Interviewer: A proline sits within a helix at this site on the target, a DUF86 domain-containing protein from Candidatus Roizmanbacteria.

The target sequence is: MLNADLIKTKIDYIIQDLARLSSYKDISFQEYSDDQMIQATIERFLERIVNRALDINQHIILMEIQPEITNPIEYFETFIALSNLKIYDKAFADEIAKSAGFRNMLAHNYDDMDPKIIFDSIQSALEHYPKYCSYILKFLEKENN

The starting minibinder is: MKFSDFSDLSPEDIEIMIKYLEKVLEKVREEKEELKKSKDSKSEEVIDELEDLDEMERGLEDLIRRLKAALQ

Backbone model:
């Protein structure tokens, strides 16, 4: 059975980081590039948003499919799996899965990463993750009926 | 100024999100008021926490405003 309270707690954290990230919605690329503290702050918010969404995805997949737990789905394929459960459509799933791809790149080598990719992720996150949260909350309402 | 496009959300989806965001905003405002009443309210740690809460409050207000505009 889905743990709705656990999912809502993670949604609260996503919303808090979206709210913090929105302070940077109008930052110029030069301001971003010139300030390593701003870079680190934005990256932290973006990474936490994605990680918490991945946690939600994995929880839903585990409880709704009840799979053998020995074989994990690749992290970003979990966004696609939610469209197969009809939580949101495939077009949205493709968009949010692509926008989350930077998280793997951060884990491998931040210093080689084009800072423009992270900068562009600010607007992408502010567009996609409010919608994601709304779809998850609607799904939880249907499951509690 | 850049706009988030919520046109692919139904009115029901938007209303669910607004309701949830307003609850989070209320909790943020309550925490701000409690910190302001604290006898330690001038400490660097409390000042930093109040700045973080101010940031969250403004972001939540903006997101709620955009979602309400999408209902129009």
């Amino acid at each position: 059975m889905l743990n709705a309270d656990l999912i809502k707690t993670k949604i609260d954290y996503i919303i808090q980081d979206l709210a913090r990230l929105s302070s940077y919605k109008d930052i110029s690329f030069q301001e971003y590039s010139d300030d390593q503290m701003i870079q680190a702050t934005i990256e932290r918010f973006l990474e936490r948003i994605v990680n918490r969404a991945l946690d939600i995805n994995q929880h839903i997949i585990l409880m709704e499919i009840q799979p053998e737990i020995t074989n994990p789905i690749e992290y970003f394929e979990t966004f696609i799996a939610l469209s197969n459960l009809k939580i949101y459509d495939k077009a949205f799933a493709d968009e949010i899965a692509k926008s989350a791809g930077f998280r793997n790149m951060l884990a491998h080598n931040y210093d080689d990463m084009d800072p423009k990719i992270i900068f562009d992720s600010i607007q992408s996150a502010l567009e996609h993750y409010p919608k994601y949260c709304s779809y998850i909350l609607k799904f939880l309402e249907k499951e509690n009926n | 100024m850049k706009f988030s496009d919520f046109s692919d959300l139904s009115p029901e989806d938007i209303e669910i999100m607004i309701k949830y965001l307003e609850k989070v905003l209320e909790k943020v405002r309550e925490e701000k008021e409690e910190l302001k009443k604290s006898k330690d309210s001038k400490s660097e740690e409390v000042i930093d926490e109040l700045e973080d809460l101010d940031e969250m409050e403004r972001g939540l207000e903006d997101l709620i405003r955009r979602l309400k505009a999408a209902l129009q």

How do they meet?

Designer: The binder lays its opening loop and two helices across a mostly helical surface. That proline, the target's P130, belongs to a hydrophobic patch with I15, A19 and L137, bordered by the charged D12, R20, K131 and K138. All structures and outcomes here are computed, and none is measured.

Interviewer: What does E12W do in the binder's first helix?

Designer: Computed binding stays about level. E12 forms a salt bridge with the target's K138 but lies near its like-charged E141. Tryptophan makes no lasting contact, and some neighboring packing is lost, so the contacts leave the tie unexplained. The start remains the running best.

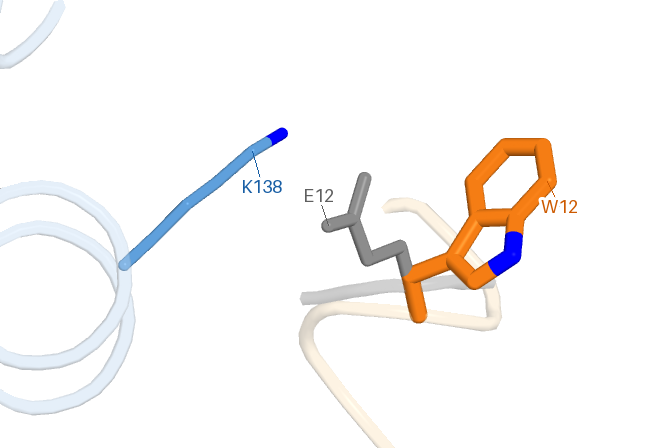
E12W beside the target's K138, with the old side chain gray, the new one orange and target residues blue. The close-ups each come from a single predicted structure, whose polar contacts are dashed; some don't hold up in repeat predictions, and the text doesn't count them.

Interviewer: And L60F+R66K, in the second helix?

Designer: The pair is predicted to weaken binding. L60 rests against the target's A19, and R66 is near its K25. The variant has no reliable placement. A ring may be too bulky against A19, but neither mutation is tested alone.

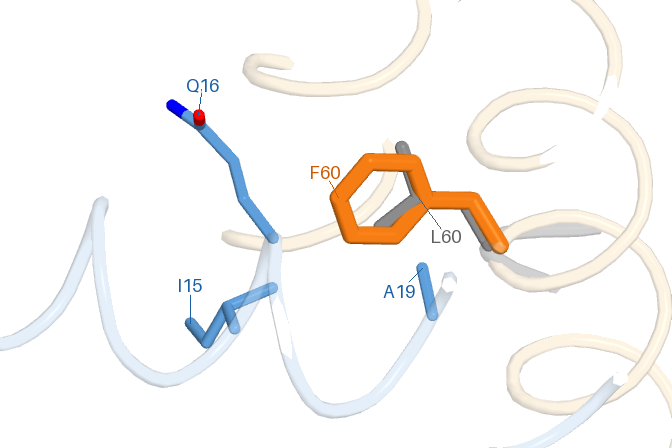
L60F with the target's I15, Q16 and A19.

Interviewer: How about S4M, in the loop?

Designer: It is favored by the calculation and becomes the running best. Serine only grazes the target's E127, whereas methionine lies against its L126. The longer, nonpolar side chain probably covers hydrophobic surface that serine cannot reach.

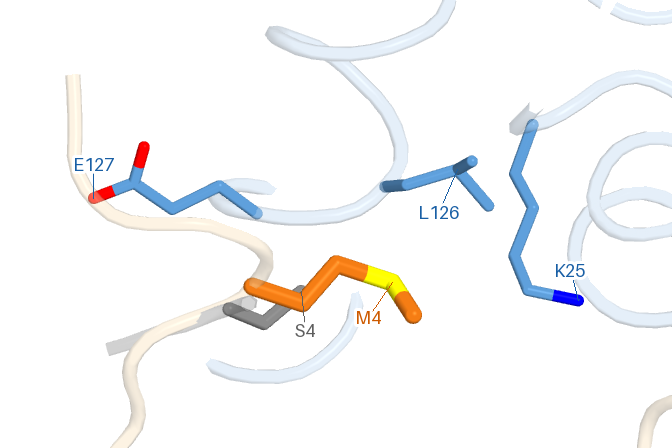
S4M with the target's K25, L126 and E127.

Interviewer: What happens with S10W+M17K?

Designer: Computed binding goes down sharply. S10, in the loop, hardly meets the target's K138, while M17, in the first helix, nestles among its I15, C133 and S134. The variant cannot be placed with confidence. Burying a lysine there would plausibly be costly, though the tryptophan may contribute.

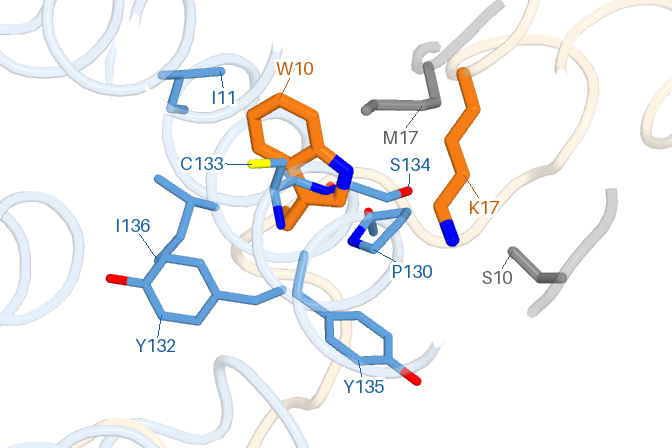
S10W+M17K laid onto the earlier design's pose, with target residues including I11, P130, C133 and S134.

Interviewer: And D8N+D52N?

Designer: That scores far below the running best. D8 in the loop pairs with the target's K131, and D52 in the second helix with its R20. Asparagine keeps roughly the shape but removes the charge, and the pose becomes uncertain. At least one of those salt bridges seems important.

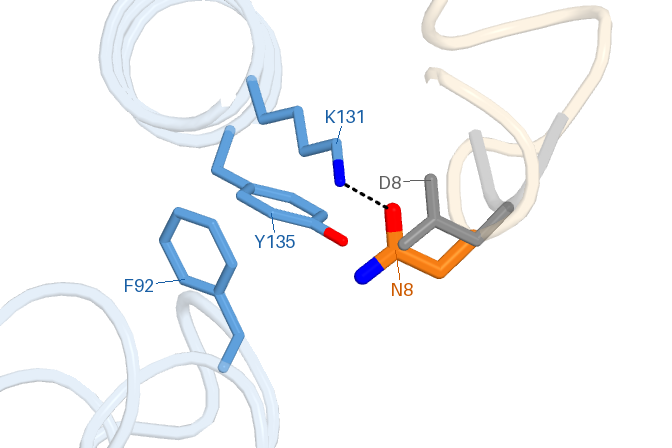
D8N with the target's F92, K131 and Y135.

Interviewer: What about E12M?

Designer: It is predicted to impair binding. The salt bridge to the target's K138 disappears, and methionine finds no stable contact in exchange.

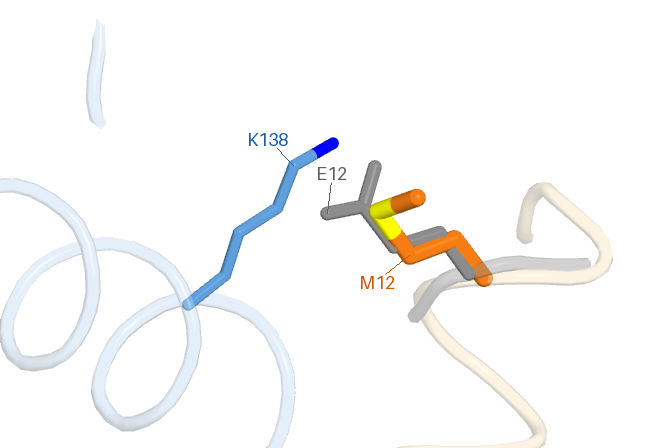
E12M beside the target's K138.

Interviewer: And E12L?

Designer: Leucine is disfavored too, giving up the same bridge and gaining nothing. Yet tryptophan drops that bridge and ties, in the starting design, so lost charge cannot be the whole explanation.

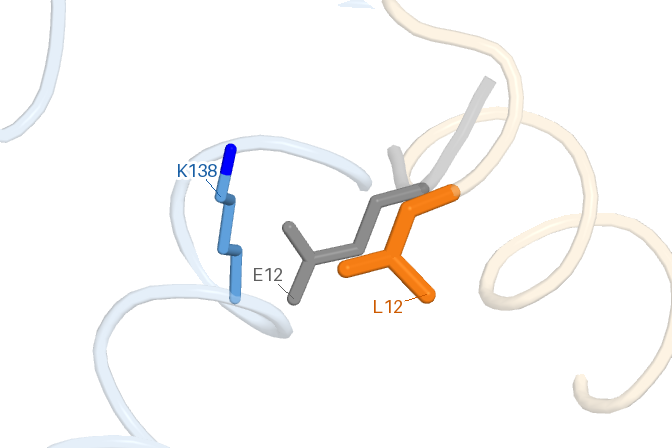
E12L beside the target's K138.

Interviewer: What does F6Y do in the loop?

Designer: Computed binding goes up greatly, making this the running best. Phenylalanine sits against the target's P130 and K131. Tyrosine keeps that seat, also touches the target's E127, and hydrogen-bonds to the backbone of its L126. The added hydroxyl likely fixes the ring in place, with a partner that moves less than a side chain would.

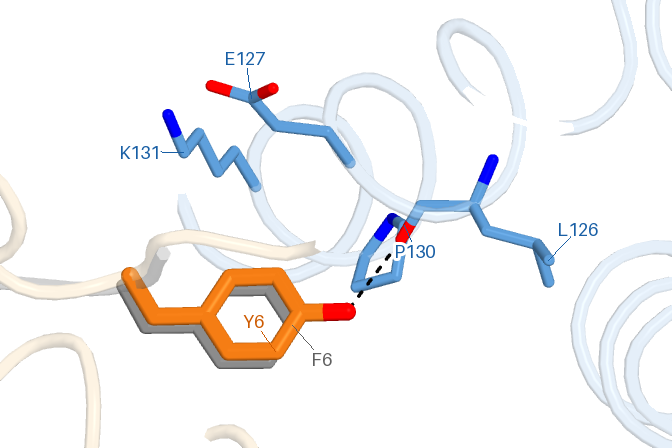
F6Y with the target's L126, E127, P130 and K131.

Interviewer: And Y6R?

Designer: The calculation strongly disfavors it. Arginine loses the ring's packing and hydrogen bond, merely brushing the target's A91. The binder's M4 also leaves the target's L126, and E12 loses its salt bridge, despite some new contacts elsewhere. This suggests the ring helps position the whole loop.

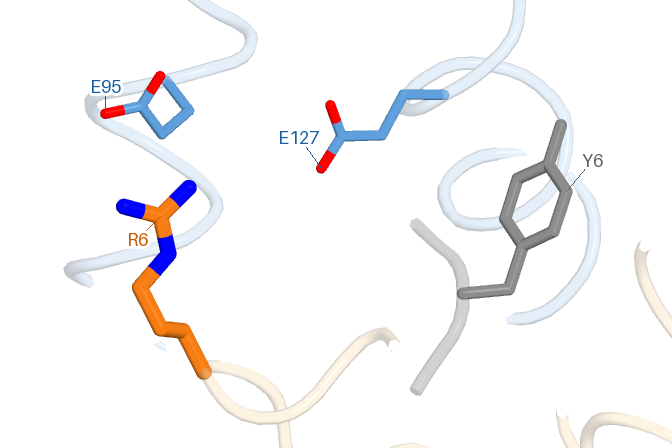
Y6R, the old binder laid onto the new pose, with the target's E95 and E127.

Interviewer: How does F3M+D52S fare?

Designer: It is predicted to weaken binding substantially. F3 in the loop leans on the target's Q123, which methionine fails to hold. Serine, short and neutral, scarcely reaches the target's R20. This is another large drop involving D52, which points to its salt bridge without isolating it.

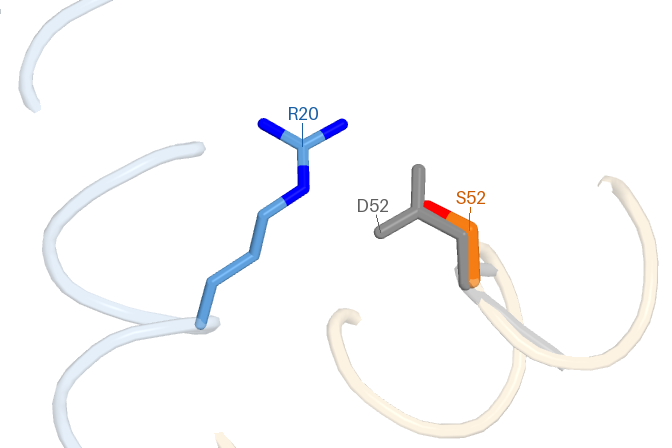
D52S beside the target's R20.

Interviewer: What about L63F, in the second helix?

Designer: It scores far below the running best. Leucine lightly touches the target's L18, A19 and P130, while phenylalanine presses against its L18, L126 and P130. The added contact does not explain the drop, though the ring may crowd the interface.

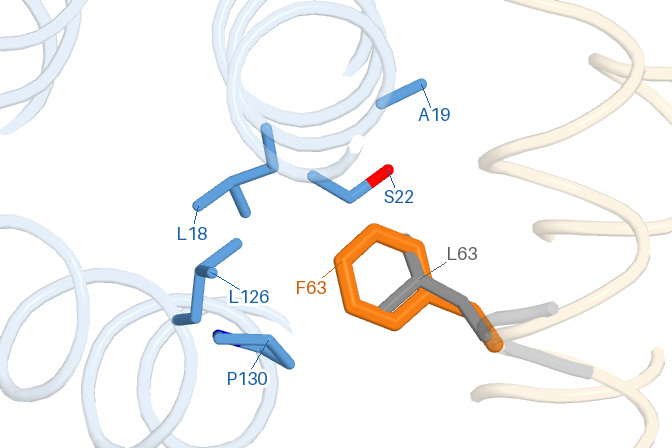
L63F with the target's L18, A19, S22, L126 and P130.

Interviewer: And L9A+L21G?

Designer: Computed binding falls steeply. L9 in the loop lies against the target's K131 and Y135, and L21 in the first helix against its I15. Both smaller replacements lose touch, and the binder's Y6, D13 and M17 shed contacts too. Lost hydrophobic cover is a likely cause, and glycine may also loosen the helix.

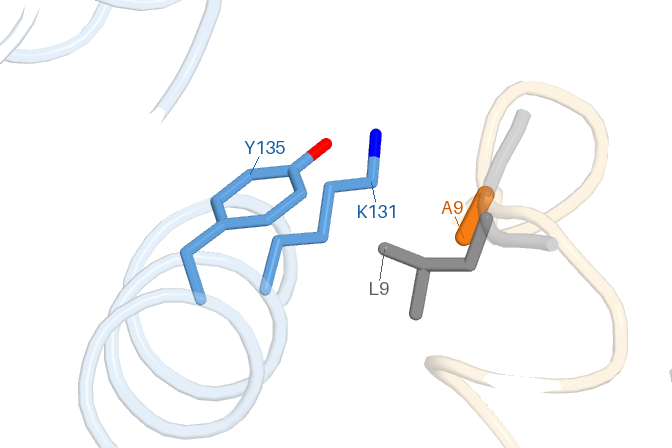
L9A with the target's K131 and Y135.

Interviewer: What comes of Y20H+M56I, one in each helix?

Designer: The pair is predicted to improve binding and becomes the running best. Y20 spreads over the target's K8, I11, D12, I15 and L137, hydrogen-bonding to D12 and the K8 backbone. Histidine keeps only the D12 bond and L137 contact. Isoleucine retains methionine's contact with the target's Q16 and R20 but leaves A19. Meanwhile the binder's M17 and L63 settle against the target's P130, so smaller side chains may allow closer seating. Neither mutation can be credited alone.

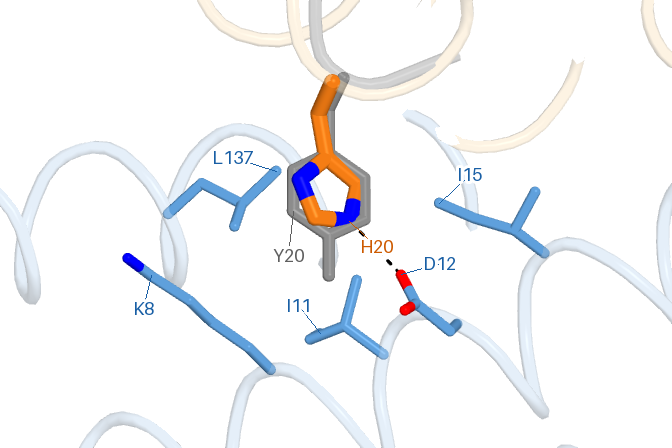
Y20H with the target's K8, I11, D12, I15 and L137.

Interviewer: And F3N+H20Y?

Designer: Computed binding is essentially unchanged, so the running best stands. Asparagine loses the target's Q123, while tyrosine regains its broad contact and its bond to the target's K8 backbone. The binder's M17 slips off the target's P130. Either the effects cancel or both are small.

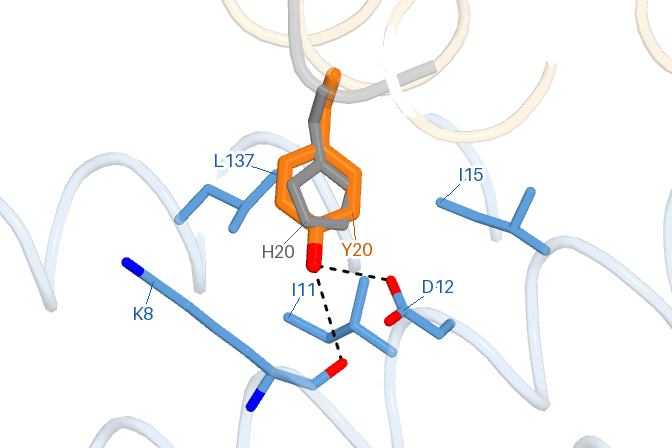
H20Y with the target's K8, I11, D12, I15 and L137.

Interviewer: What about F3Y+L63H?

Designer: That variant is disfavored. The new tyrosine moves from the target's Q123 to its S22, K25 and L126, and histidine stays against P130 as leucine does. The binder's K27 gains a salt bridge to the target's D12, but M4 and Y6 lose their hold on its L126. Disturbing the loop may be the cost, or putting a polar ring on the proline.

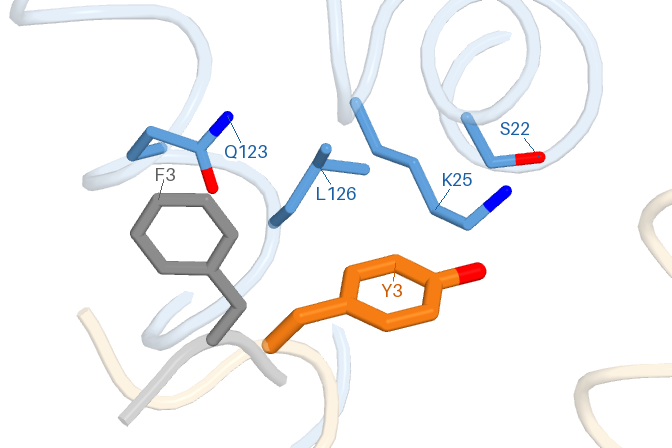
F3Y with the target's S22, K25, Q123 and L126.

Interviewer: And V24L+L67F, again one in each helix?

Designer: Together they are predicted to strengthen binding, and both join the running best. Valine only skims the target's D12 and I15, where the longer leucine makes firm contact. L67 has no regular partner, but phenylalanine reaches the target's P130. Both plausibly fill unused space, though their shares are unknown.

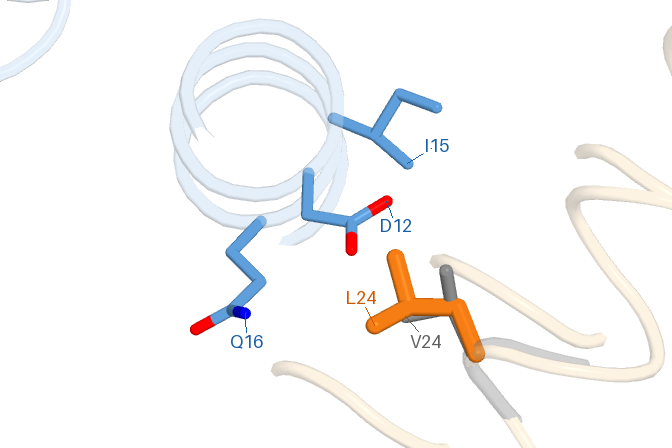
V24L with the target's D12, I15 and Q16.

Interviewer: What does D62W do in the second helix?

Designer: It scores about the same and is not kept. Aspartate hardly touches the target's K25, while tryptophan lies against its S22 and K25. The binder's F3 loses the target's Q123 and L126, so one contact may simply be traded for another.

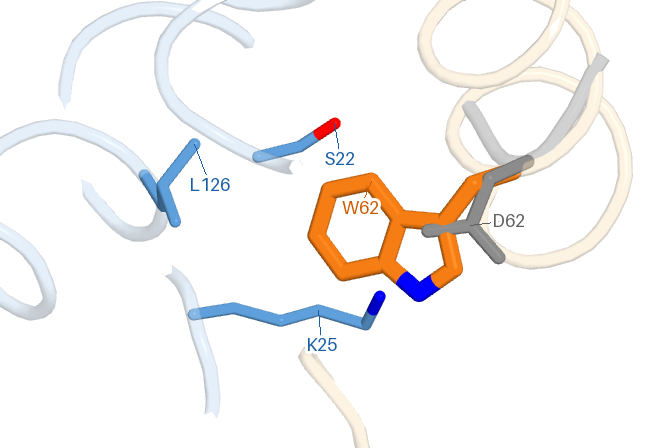
D62W with the target's S22, K25 and L126.

Interviewer: Where does that leave the design?

Designer: The overall best carries S4M+F6Y+Y20H+V24L+M56I+L67F. It scores far above the start, with a confidently predicted interface.

Its sequence is: MKFMDYSDLSPEDIEIMIKHLEKLLEKVREEKEELKKSKDSKSEEVIDELEDLDEIERGLEDLIRRFKAALQ

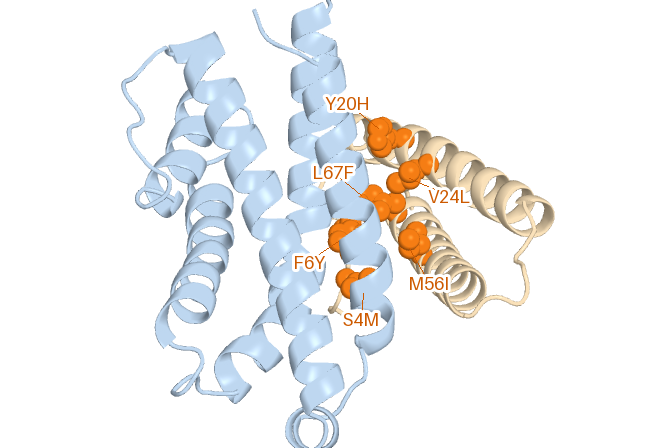
The final complex, target pale blue and binder pale orange, with side chains that differ from the start as orange spheres.

Interviewer: So what does this target want from a binder?

Designer: The predictions most clearly favor tyrosine at binder position 6, with its ring on the target's P130 and K131 and its hydroxyl toward the L126 backbone, supported by methionine at position 4. They favor nonpolar cover from the binder's L9, M17, L21, L24, L60 and F67, though that evidence comes from paired mutations. Binder position 20 accommodates histidine or tyrosine, either bonding to the target's D12, alongside isoleucine at 56.

Around the edge, they favor keeping the binder's acidic D8, E12 and D52 opposite the target's K131, K138 and R20. They argue against arginine at binder position 6, phenylalanine at 63, and methionine or leucine at 12. From paired mutations, they also caution against lysine at 17 and against trimming the leucines at 9 and 21.